The binder covers a patch of the molybdopterin guanine dinucleotide biosynthesis protein MoaE, from Methanomicrobiales, where tyrosine, valine, proline and tryptophan side chains form a nonpolar surface bordered by acidic residues and lysines. A 63-residue minibinder lays its second and third helices across this patch. Every structure and outcome here is computed, with no affinity measurement to back it.

Target sequence: MIKVQTEDVDIGALTAAAKVPGTGAVVLFDGVVRDDDITEMELEAYEDVAVAEMEKIAADATRLHRLLHVDIIHRIGRLSVGENILIILVSAGHRPEAYAGSRYIIEEIKKSVPIWKKELTKNGGRWVPGEHGHGRGKPGSPS

Starting binder: NPYRLSDEEIREALRELEEAGEYAERFRVAYLRLIAEGNDKRARGLMEFYARKWREYEEAARQ

Here is the predicted structure of the unmutated complex.
């Protein structure tokens, strides 16, 4: 299942479905919204291209690492801290292939899947340098 | 469509994406892959999507 969607997923159901015949390992990557001084993340995609890129990535990972099953679900819309963003489930006959396939998929998504992302900061408790949108600091500059 | 782009505007956007860092690079890579596949219509649509999101972000920042 390769999808871009607003809805969350049932990780338990996905994990169970990934145990196809011949499976000896299942690896889950669960990317979540971190509390990096933000309250929400807003994501938007050019959806048919984003899905097509993820489908290609999944097919390549399967061929290169002999995977048995791949799910990739990327969420879009407004997401709060702690919510799932990106779910990658892979199964393989053995753990080396499952780990390698999961890593390949994550790294390729970061290279080529065009998702627009905006981070929304905490009201009234904003960290420097982004308080009120001034943007004064460079990395490593105290303000 | 106020976000329709000429060929020159697309070339300029690609140059800007190359300079904009890792996050923006995804859009350039996806564009180039679509061109290599002969899917020029989708490649153009992707760049027009990016230009729209960037303009919306800038307008929101002024308000």
């Amino acid at each position: 299942m390769i999808k871009v969607q607003t809805e969350d997923v049932d990780i338990g159901a996905l994990t169970a479905a990934a145990k196809v015949p011949g499976t000896g390992a299942v690896v889950l990557f669960d990317g979540v919204v971190r509390d990096d001084d933000i309250t929400e993340m807003e994501l938007e995609a050019y959806e048919d291209v984003a899905v097509a890129e993820m489908e290609k990535i999944a097919a390549d990972a399967t061929r290169l690492h002999r995977l048995l099953h791949v799910d990739i679900i990327h969420r879009i819309g407004r997401l709060s801290v702690g919510e799932n963003i990106l779910i990658i489930l892979v199964s393989a006959g053995h753990r080396p292939e499952a780990y390698a396939g999961s890593r390949y998929i994550i790294e390729e998504i970061k290279k080529s899947v065009p998702i627009w992302k905006k981070e929304l900061t905490k009201n009234g408790g904003r960290w420097v340098p982004g308080e009120h949108g001034h943007g004064r600091g460079k990395p490593g500059s105290p303000s | 469509n106020p976000y329709r782009l000429s060929d020159e505007e697309i070339r300029e956007a690609l140059r800007e994406l190359e300079e904009a860092g890792e996050y923006a690079e995804r859009f350039r890579v996806a564009y180039l892959r679509l061109i290599a596949e002969g899917n020029d219509k989708r490649a153009r649509g992707l760049m027009e999507f990016y230009a729209r999101k960037w303009r919306e972000y800038e307008e929101a920042a002024r308000q």

Each candidate makes one or more swaps in the incumbent, the best binder so far, and is compared with it. Swaps carry forward only when their candidate becomes the incumbent.

The first candidate is L34V+L46K. Binder L34, on helix 2, rests against target V49, while L46, on helix 3, lies on target Y46 and P114. The candidate ranks far lower and yields no reliable pose. Burying a lysine charge against two rings is a plausible cost, though the shorter side chain at 34 may contribute.

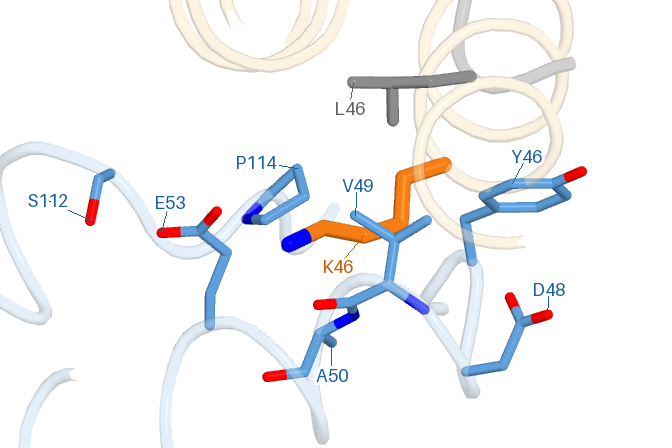
L46K laid onto the earlier pose near target Y46, V49 and P114, with the old side chain gray, the new one orange and target residues blue. The close-ups each come from a single predicted structure, whose polar contacts are dashed; the description keeps to bonds found in a majority of the models.

E37Y+Y57L changes both helices. Binder E37 forms a salt bridge with target K56 while sitting near the like charge of target E53, and binder Y57 leans on target K118. Predicted binding is much weaker. No dependable model of the complex emerges, so the loss of the acid cannot be separated from the loss of the ring at 57.

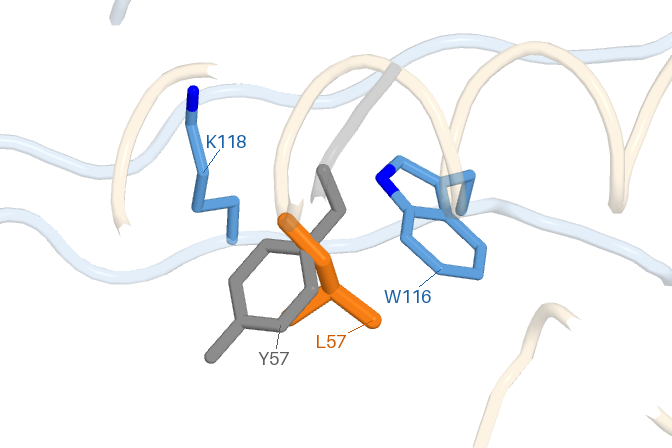
Y57L laid onto the earlier pose beside target W116 and K118.

K53T alters a helix 3 lysine that lies along target W116 and pairs with target E44. The swap is computed to be unfavorable. The binder shifts, bringing its Y57 onto target P129, and T53 touches only W116. Threonine is short and neutral, and the missing salt bridge is the likely cost.

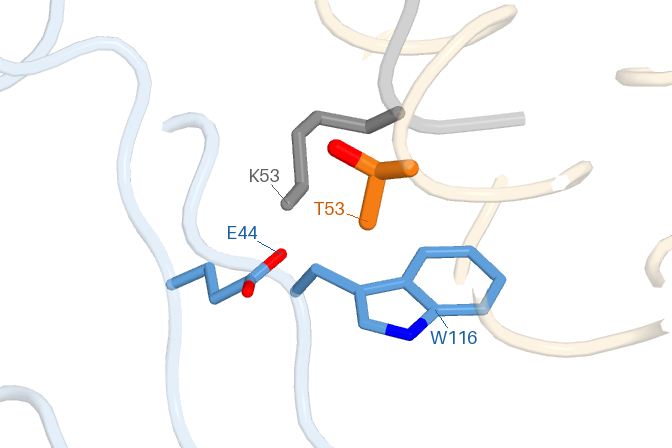
K53T with target E44 and W116.

One turn away, F49R replaces a ring nestled among target E44, A45, Y46 and W116. It is predicted to impair binding. R49 keeps only Y46 and W116, making no salt bridge to E44. In the shifted pose, binder Y50 and W54 leave target W116, although binder L46 reaches it and Y57 meets target W127. An aromatic face probably fills this site better than a flexible cation.

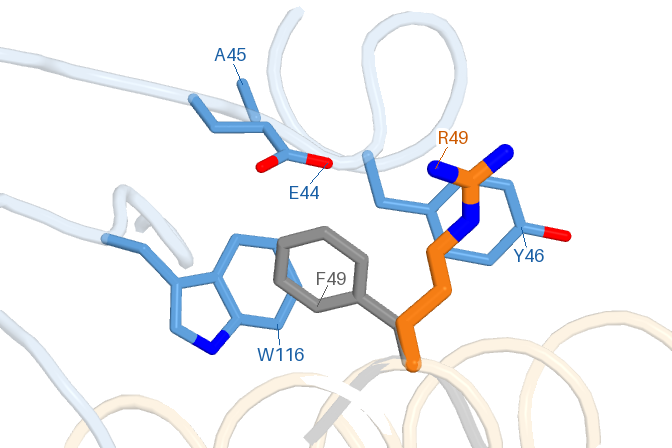
F49R among target E44, A45, Y46 and W116, with the old binder laid onto the new pose.

R26P acts on a helix 2 arginine that hydrogen-bonds to the backbone of target K110 and touches target S112, V113 and P114. This candidate ranks higher and becomes the incumbent. P26 sits against target K111, S112 and V113, and the binder resettles with A30 on target E53 and R33 on target K56. A compact, neutral residue may let the helix seat better beside the target's lysines, outweighing the lost hydrogen bond.

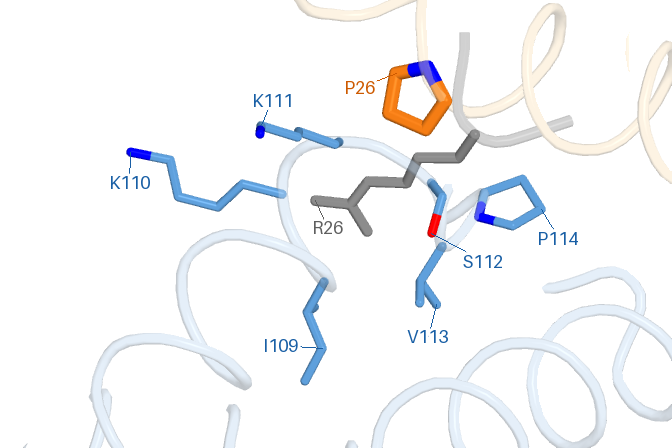
R26P beside the target stretch from I109 to P114.

In V29Y+G45P, the outgoing valine touches target S112 and the helix 3 glycine only grazes target Y46. Predicted binding is essentially unchanged, and the incumbent stays. Y29 adds target K111 and P45 settles on Y46, but the pose moves binder K53 near the like charge of target K118. The gains and the repulsion may cancel.

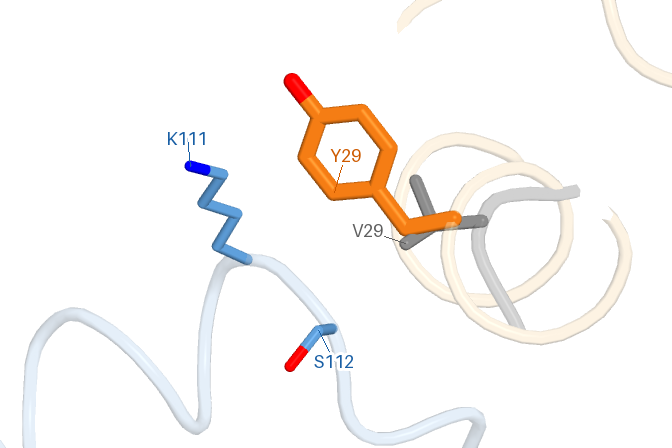
V29Y with target K111 and S112.

L34I+L46K revisits the binder leucines that cover target V49, Y46 and P114. The pair is predicted to destabilize the complex severely, leaving no trustworthy pose. Isoleucine preserves the size of leucine, so suspicion falls on the lysine shared with L34V+L46K. However, both candidates also put a beta-branched residue at 34, and neither isolates the cause.

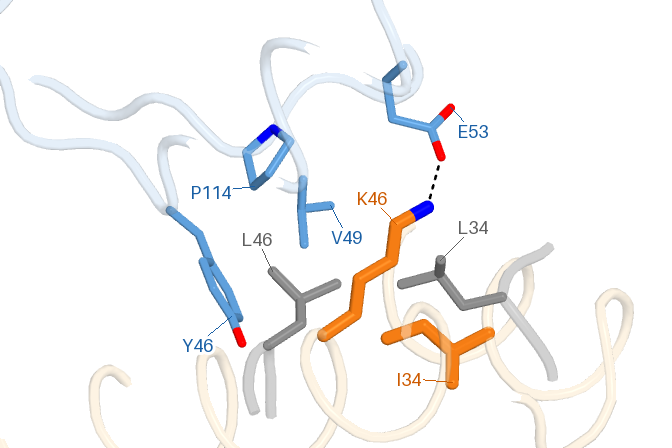
L34I+L46K with target Y46, V49, E53 and P114.

Y23T+Y50F replaces two tyrosines. In the incumbent, Y23 on helix 2 touches target P129 and H132, and Y50 on helix 3 touches target W116. Predicted binding is stronger, and both swaps carry forward. T23 merely brushes target P139, F50 stays on W116, and binder Y57 replaces W54 against that tryptophan. Dropping a hydroxyl may suit the nonpolar surroundings of 50, or less bulk at 23 may ease the fit.

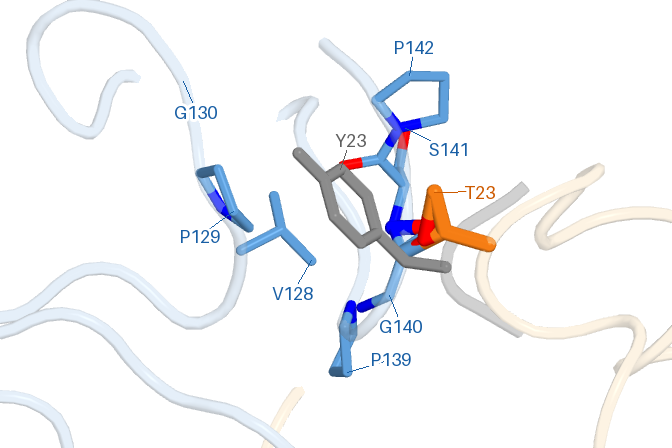
Y23T near target P129, G130 and P139.

R42D+K53M changes two basic residues on helix 3: R42 pairs with target D48 and touches target V49, while K53 pairs with target E44 and lies on target W116. The candidate ranks about level and is not kept. D42 retains only V49, and M53 touches E44 and W116 without a charge pair. The shifted binder loses some packing at L46 and Y57, but new salt bridges from R52 to target E44 and from E56 to target K118 may compensate.

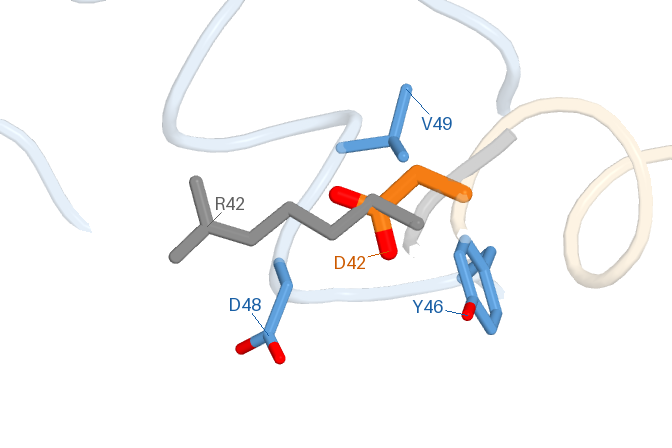
R42D with target Y46, D48 and V49.

Next comes P26I+F27L+Y57F. Binder P26 contacts target K111 through V113, F27 spans target P114, I115 and W116, and Y57 meets target W116 and W127. The combination is computed to be unfavorable. I26 and F57 both reach more of the target in a shifted pose, but L27 holds only P114, and binder F49 loses W116. Extra contact at the edges apparently cannot make up for thinner packing at the center, though no swap is tested alone.

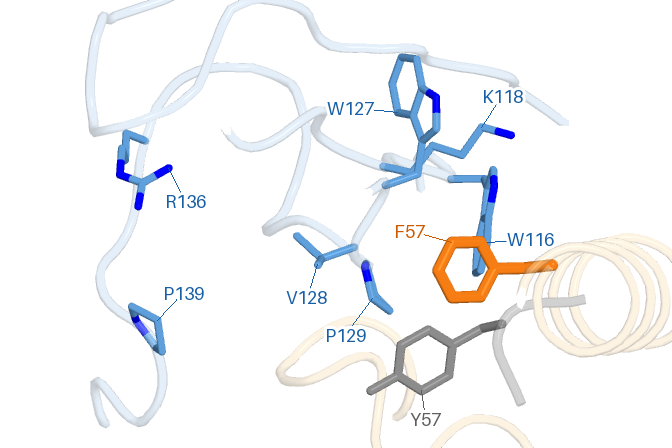
Y57F among target W116, K118, W127 and P129.

T23I+P26E+R42N replaces a threonine that skims target P139, the proline against target K111 through V113, and the arginine on target D48 and V49. The trio is predicted to improve binding and makes the new incumbent. The pose adjusts, with I23 reaching target W116 and E26 keeping the proline's partners. N42 gives up the D48 salt bridge, stays on V49 and hydrogen-bonds to target Y46. Either the added nonpolar contact or the hydrogen bond could explain the gain.

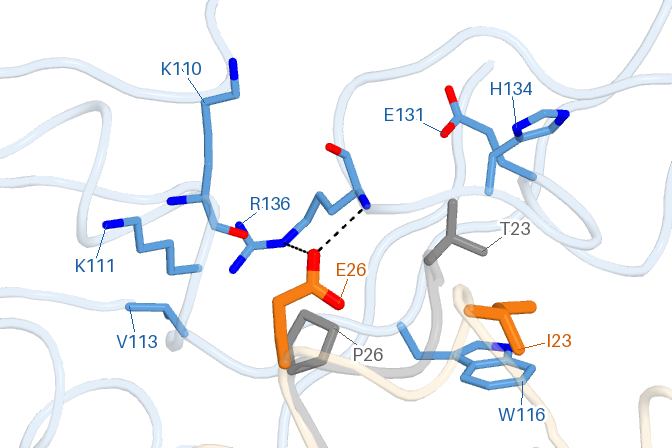
T23I+P26E with target K110, K111, V113 and W116.

E22L+I23F alters neighbors on helix 2, where E22 scarcely reaches target H134 and I23 rests on target W116. It ranks lower. Both new side chains only graze the target's tail, L22 at R136 and G137 and F23 at G133. The shift brings binder E26 to target P114 and binder W54 to target W127, but losing the W116 contact at 23 probably matters more.

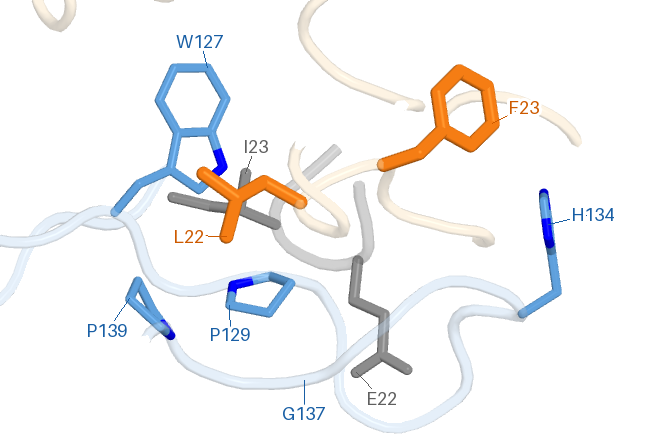
E22L+I23F near target W127, H134 and G137, with the old binder laid onto the new pose.

E26P+Y57R exchanges the glutamate on target K111 through V113 and a tyrosine now lying on target W116 and P129. The swaps are predicted to stabilize the complex, and both enter the incumbent. P26 touches K111 and S112, while R57 lies against target W116 and W127. Arginine can form cation–π interactions with indole rings, and proline has helped at 26 before, so either may contribute.

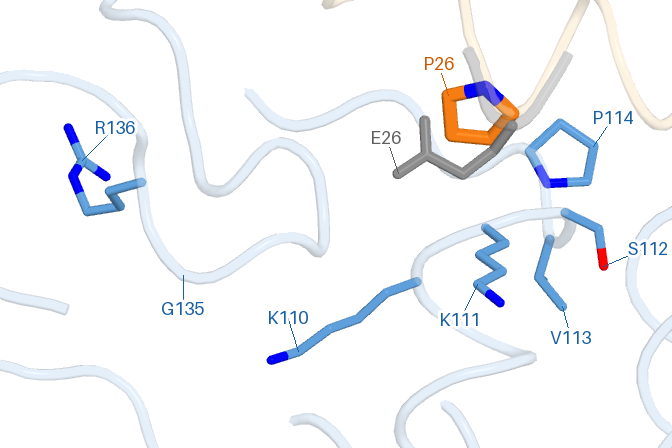
E26P beside target K111, S112, V113 and P114.

With P26E+N42L, the residues replaced are the proline on target K111 and S112 and the asparagine that hydrogen-bonds to target Y46 and touches target V49. Predicted binding is weaker. E26 gains packing, a salt bridge to target K117 and a hydrogen bond to the backbone of target G130, whereas L42 keeps only V49. Since glutamate at 26 appears in an earlier incumbent, losing Y46 is the likelier cost, although removing proline may also count.

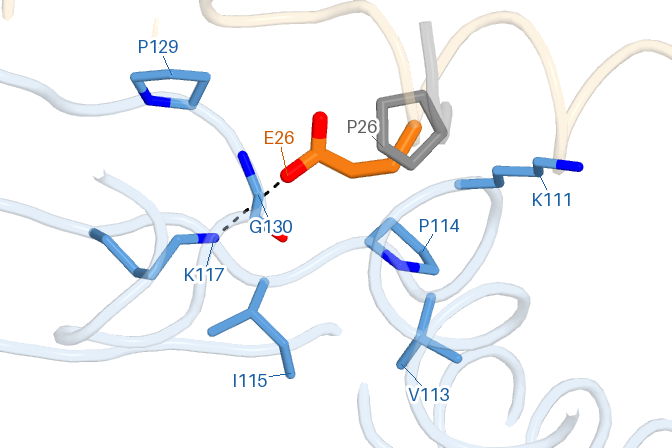
P26E with target K111, P114, K117 and G130.

L34D+G45V changes the leucine on target V49 and the glycine at the fringe of target Y46. It is computed to be highly unfavorable, and the binder cannot be placed with confidence. A carboxylate would be poorly solvated against valine, and a branched side chain at 45 might crowd Y46, but both explanations are conjecture.

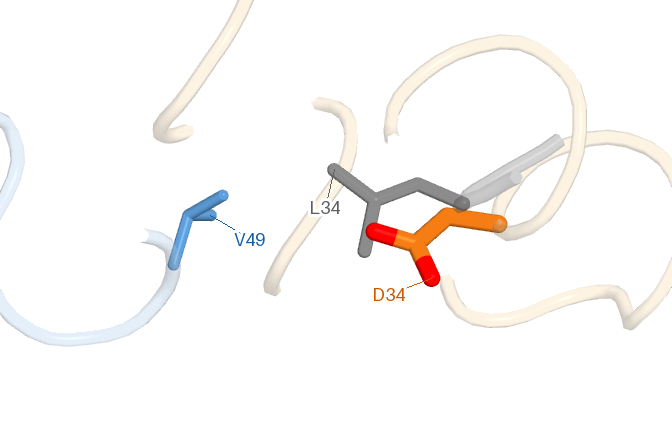
L34D laid onto the earlier pose next to target V49.

F27W+V29Y+G45L enlarges three binder residues: F27 on target P114, I115 and W116, V29 on target S112, and G45 just within reach of target Y46. The candidate ranks far lower, without a credible pose. Because V29Y is tolerated in an earlier pairing, crowding by tryptophan at 27 or leucine at 45 seems more likely.

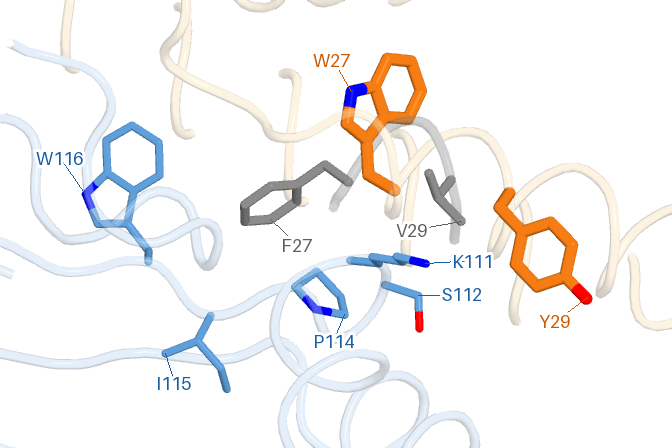
F27W+V29Y laid onto the earlier pose by target S112, P114, I115 and W116.

In R33L+N42D+L46I, binder R33 starts out paired with target E53 and close to target K56, N42 bonds to target Y46, and L46 covers target Y46, V49 and P114. The set is predicted to impair binding greatly. In the altered pose, L33 hardly reaches the target and D42 touches only V49, while I46 keeps the leucine's partners. Losing the salt bridge and the hydrogen bond together is the probable cause.

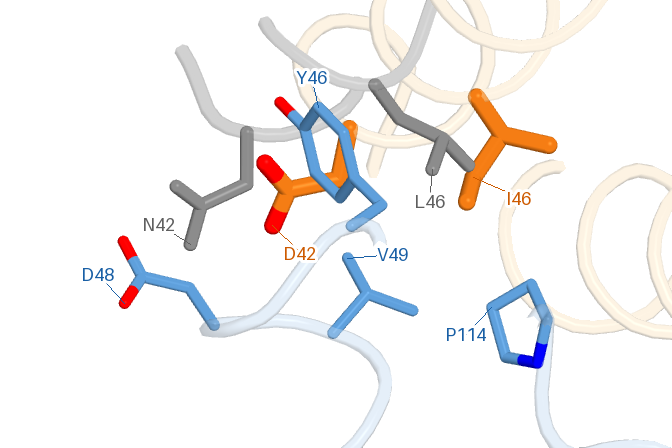
N42D+L46I with target Y46, D48, V49 and P114.

F27M changes only the ring that spans target P114, I115 and W116. Predicted binding is far weaker. M27 keeps P114 and W116 but misses I115, while binder A30 loses target E53 and binder R57 loses target W127. Methionine is also nonpolar, which suggests that the flat, rigid shape of phenylalanine is what matters here.

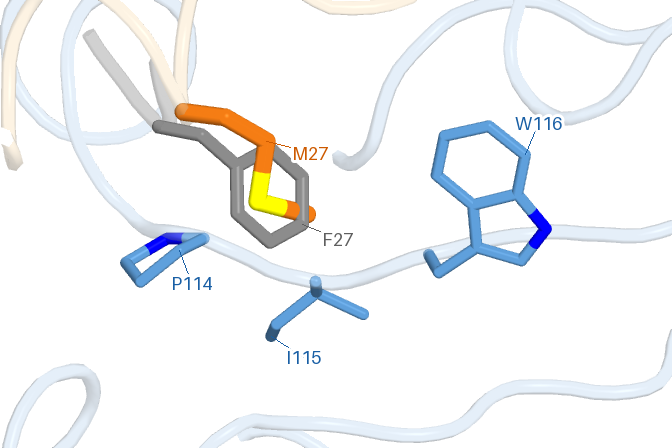
F27M against target P114, I115 and W116.

K53F puts a ring in place of the lysine that pairs with target E44 and rests on target W116. It ranks lower. F53 touches E44, W116 and target W127, but the salt bridge is gone, binder I23 loses W127 and binder A30 loses target E53. As with threonine, leaving E44 without its partner is the likely cost. The level result with methionine fits this reading, since binder R52 takes over the pairing there.

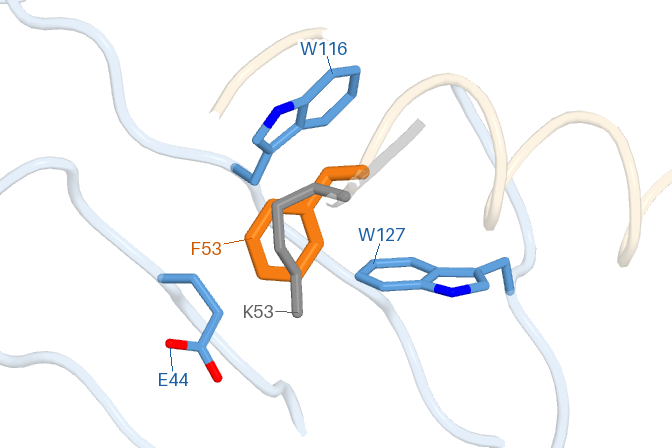
K53F with target E44, W116 and W127.

The best design overall is the incumbent established by E26P+Y57R. It differs from the start by Y23I+R26P+R42N+Y50F+Y57R, ranks far higher and has a confidently predicted interface.

Final binder: NPYRLSDEEIREALRELEEAGEIAEPFRVAYLRLIAEGNDKNARGLMEFFARKWREREEAARQ

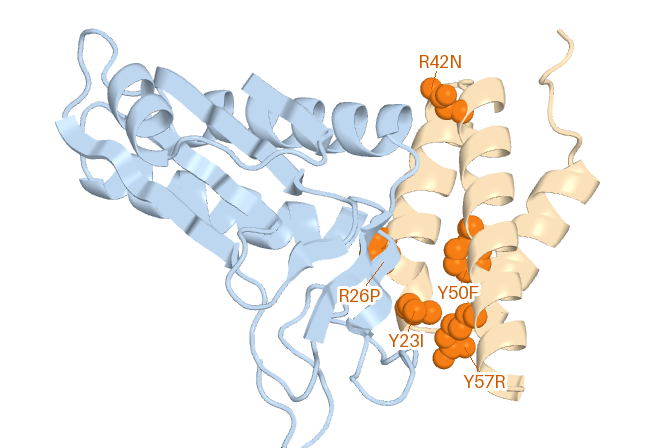
The whole final complex, with the target pale blue, the binder pale orange and side chains that differ from the start shown as orange spheres.

The predictions favor a binder that covers target Y46, V49, P114 and W116 with closely fitting nonpolar side chains. Single swaps support phenylalanine at binder positions 27 and 49. Leucines at 34 and 46 also appear important, although they are only ever changed in combination. Binder I23, F50, W54 and R57 complete the cover of target W116, with I23 and R57 also reaching target W127, and a compact proline at 26 suits the surface at target K111 and S112.

Around this center, the favored design supplies polar partners: binder K53 for target E44, R33 for target E53, E37 for target K56, and N42 for a hydrogen bond to target Y46. Only the lysine is tested alone, and a salt bridge to target D48 appears dispensable. The predictions argue against charge at binder positions 34, 46 or 49, against smaller, more flexible or bulkier replacements for F27, and against trading central packing or the pairing with target E44 for more contact at the rim.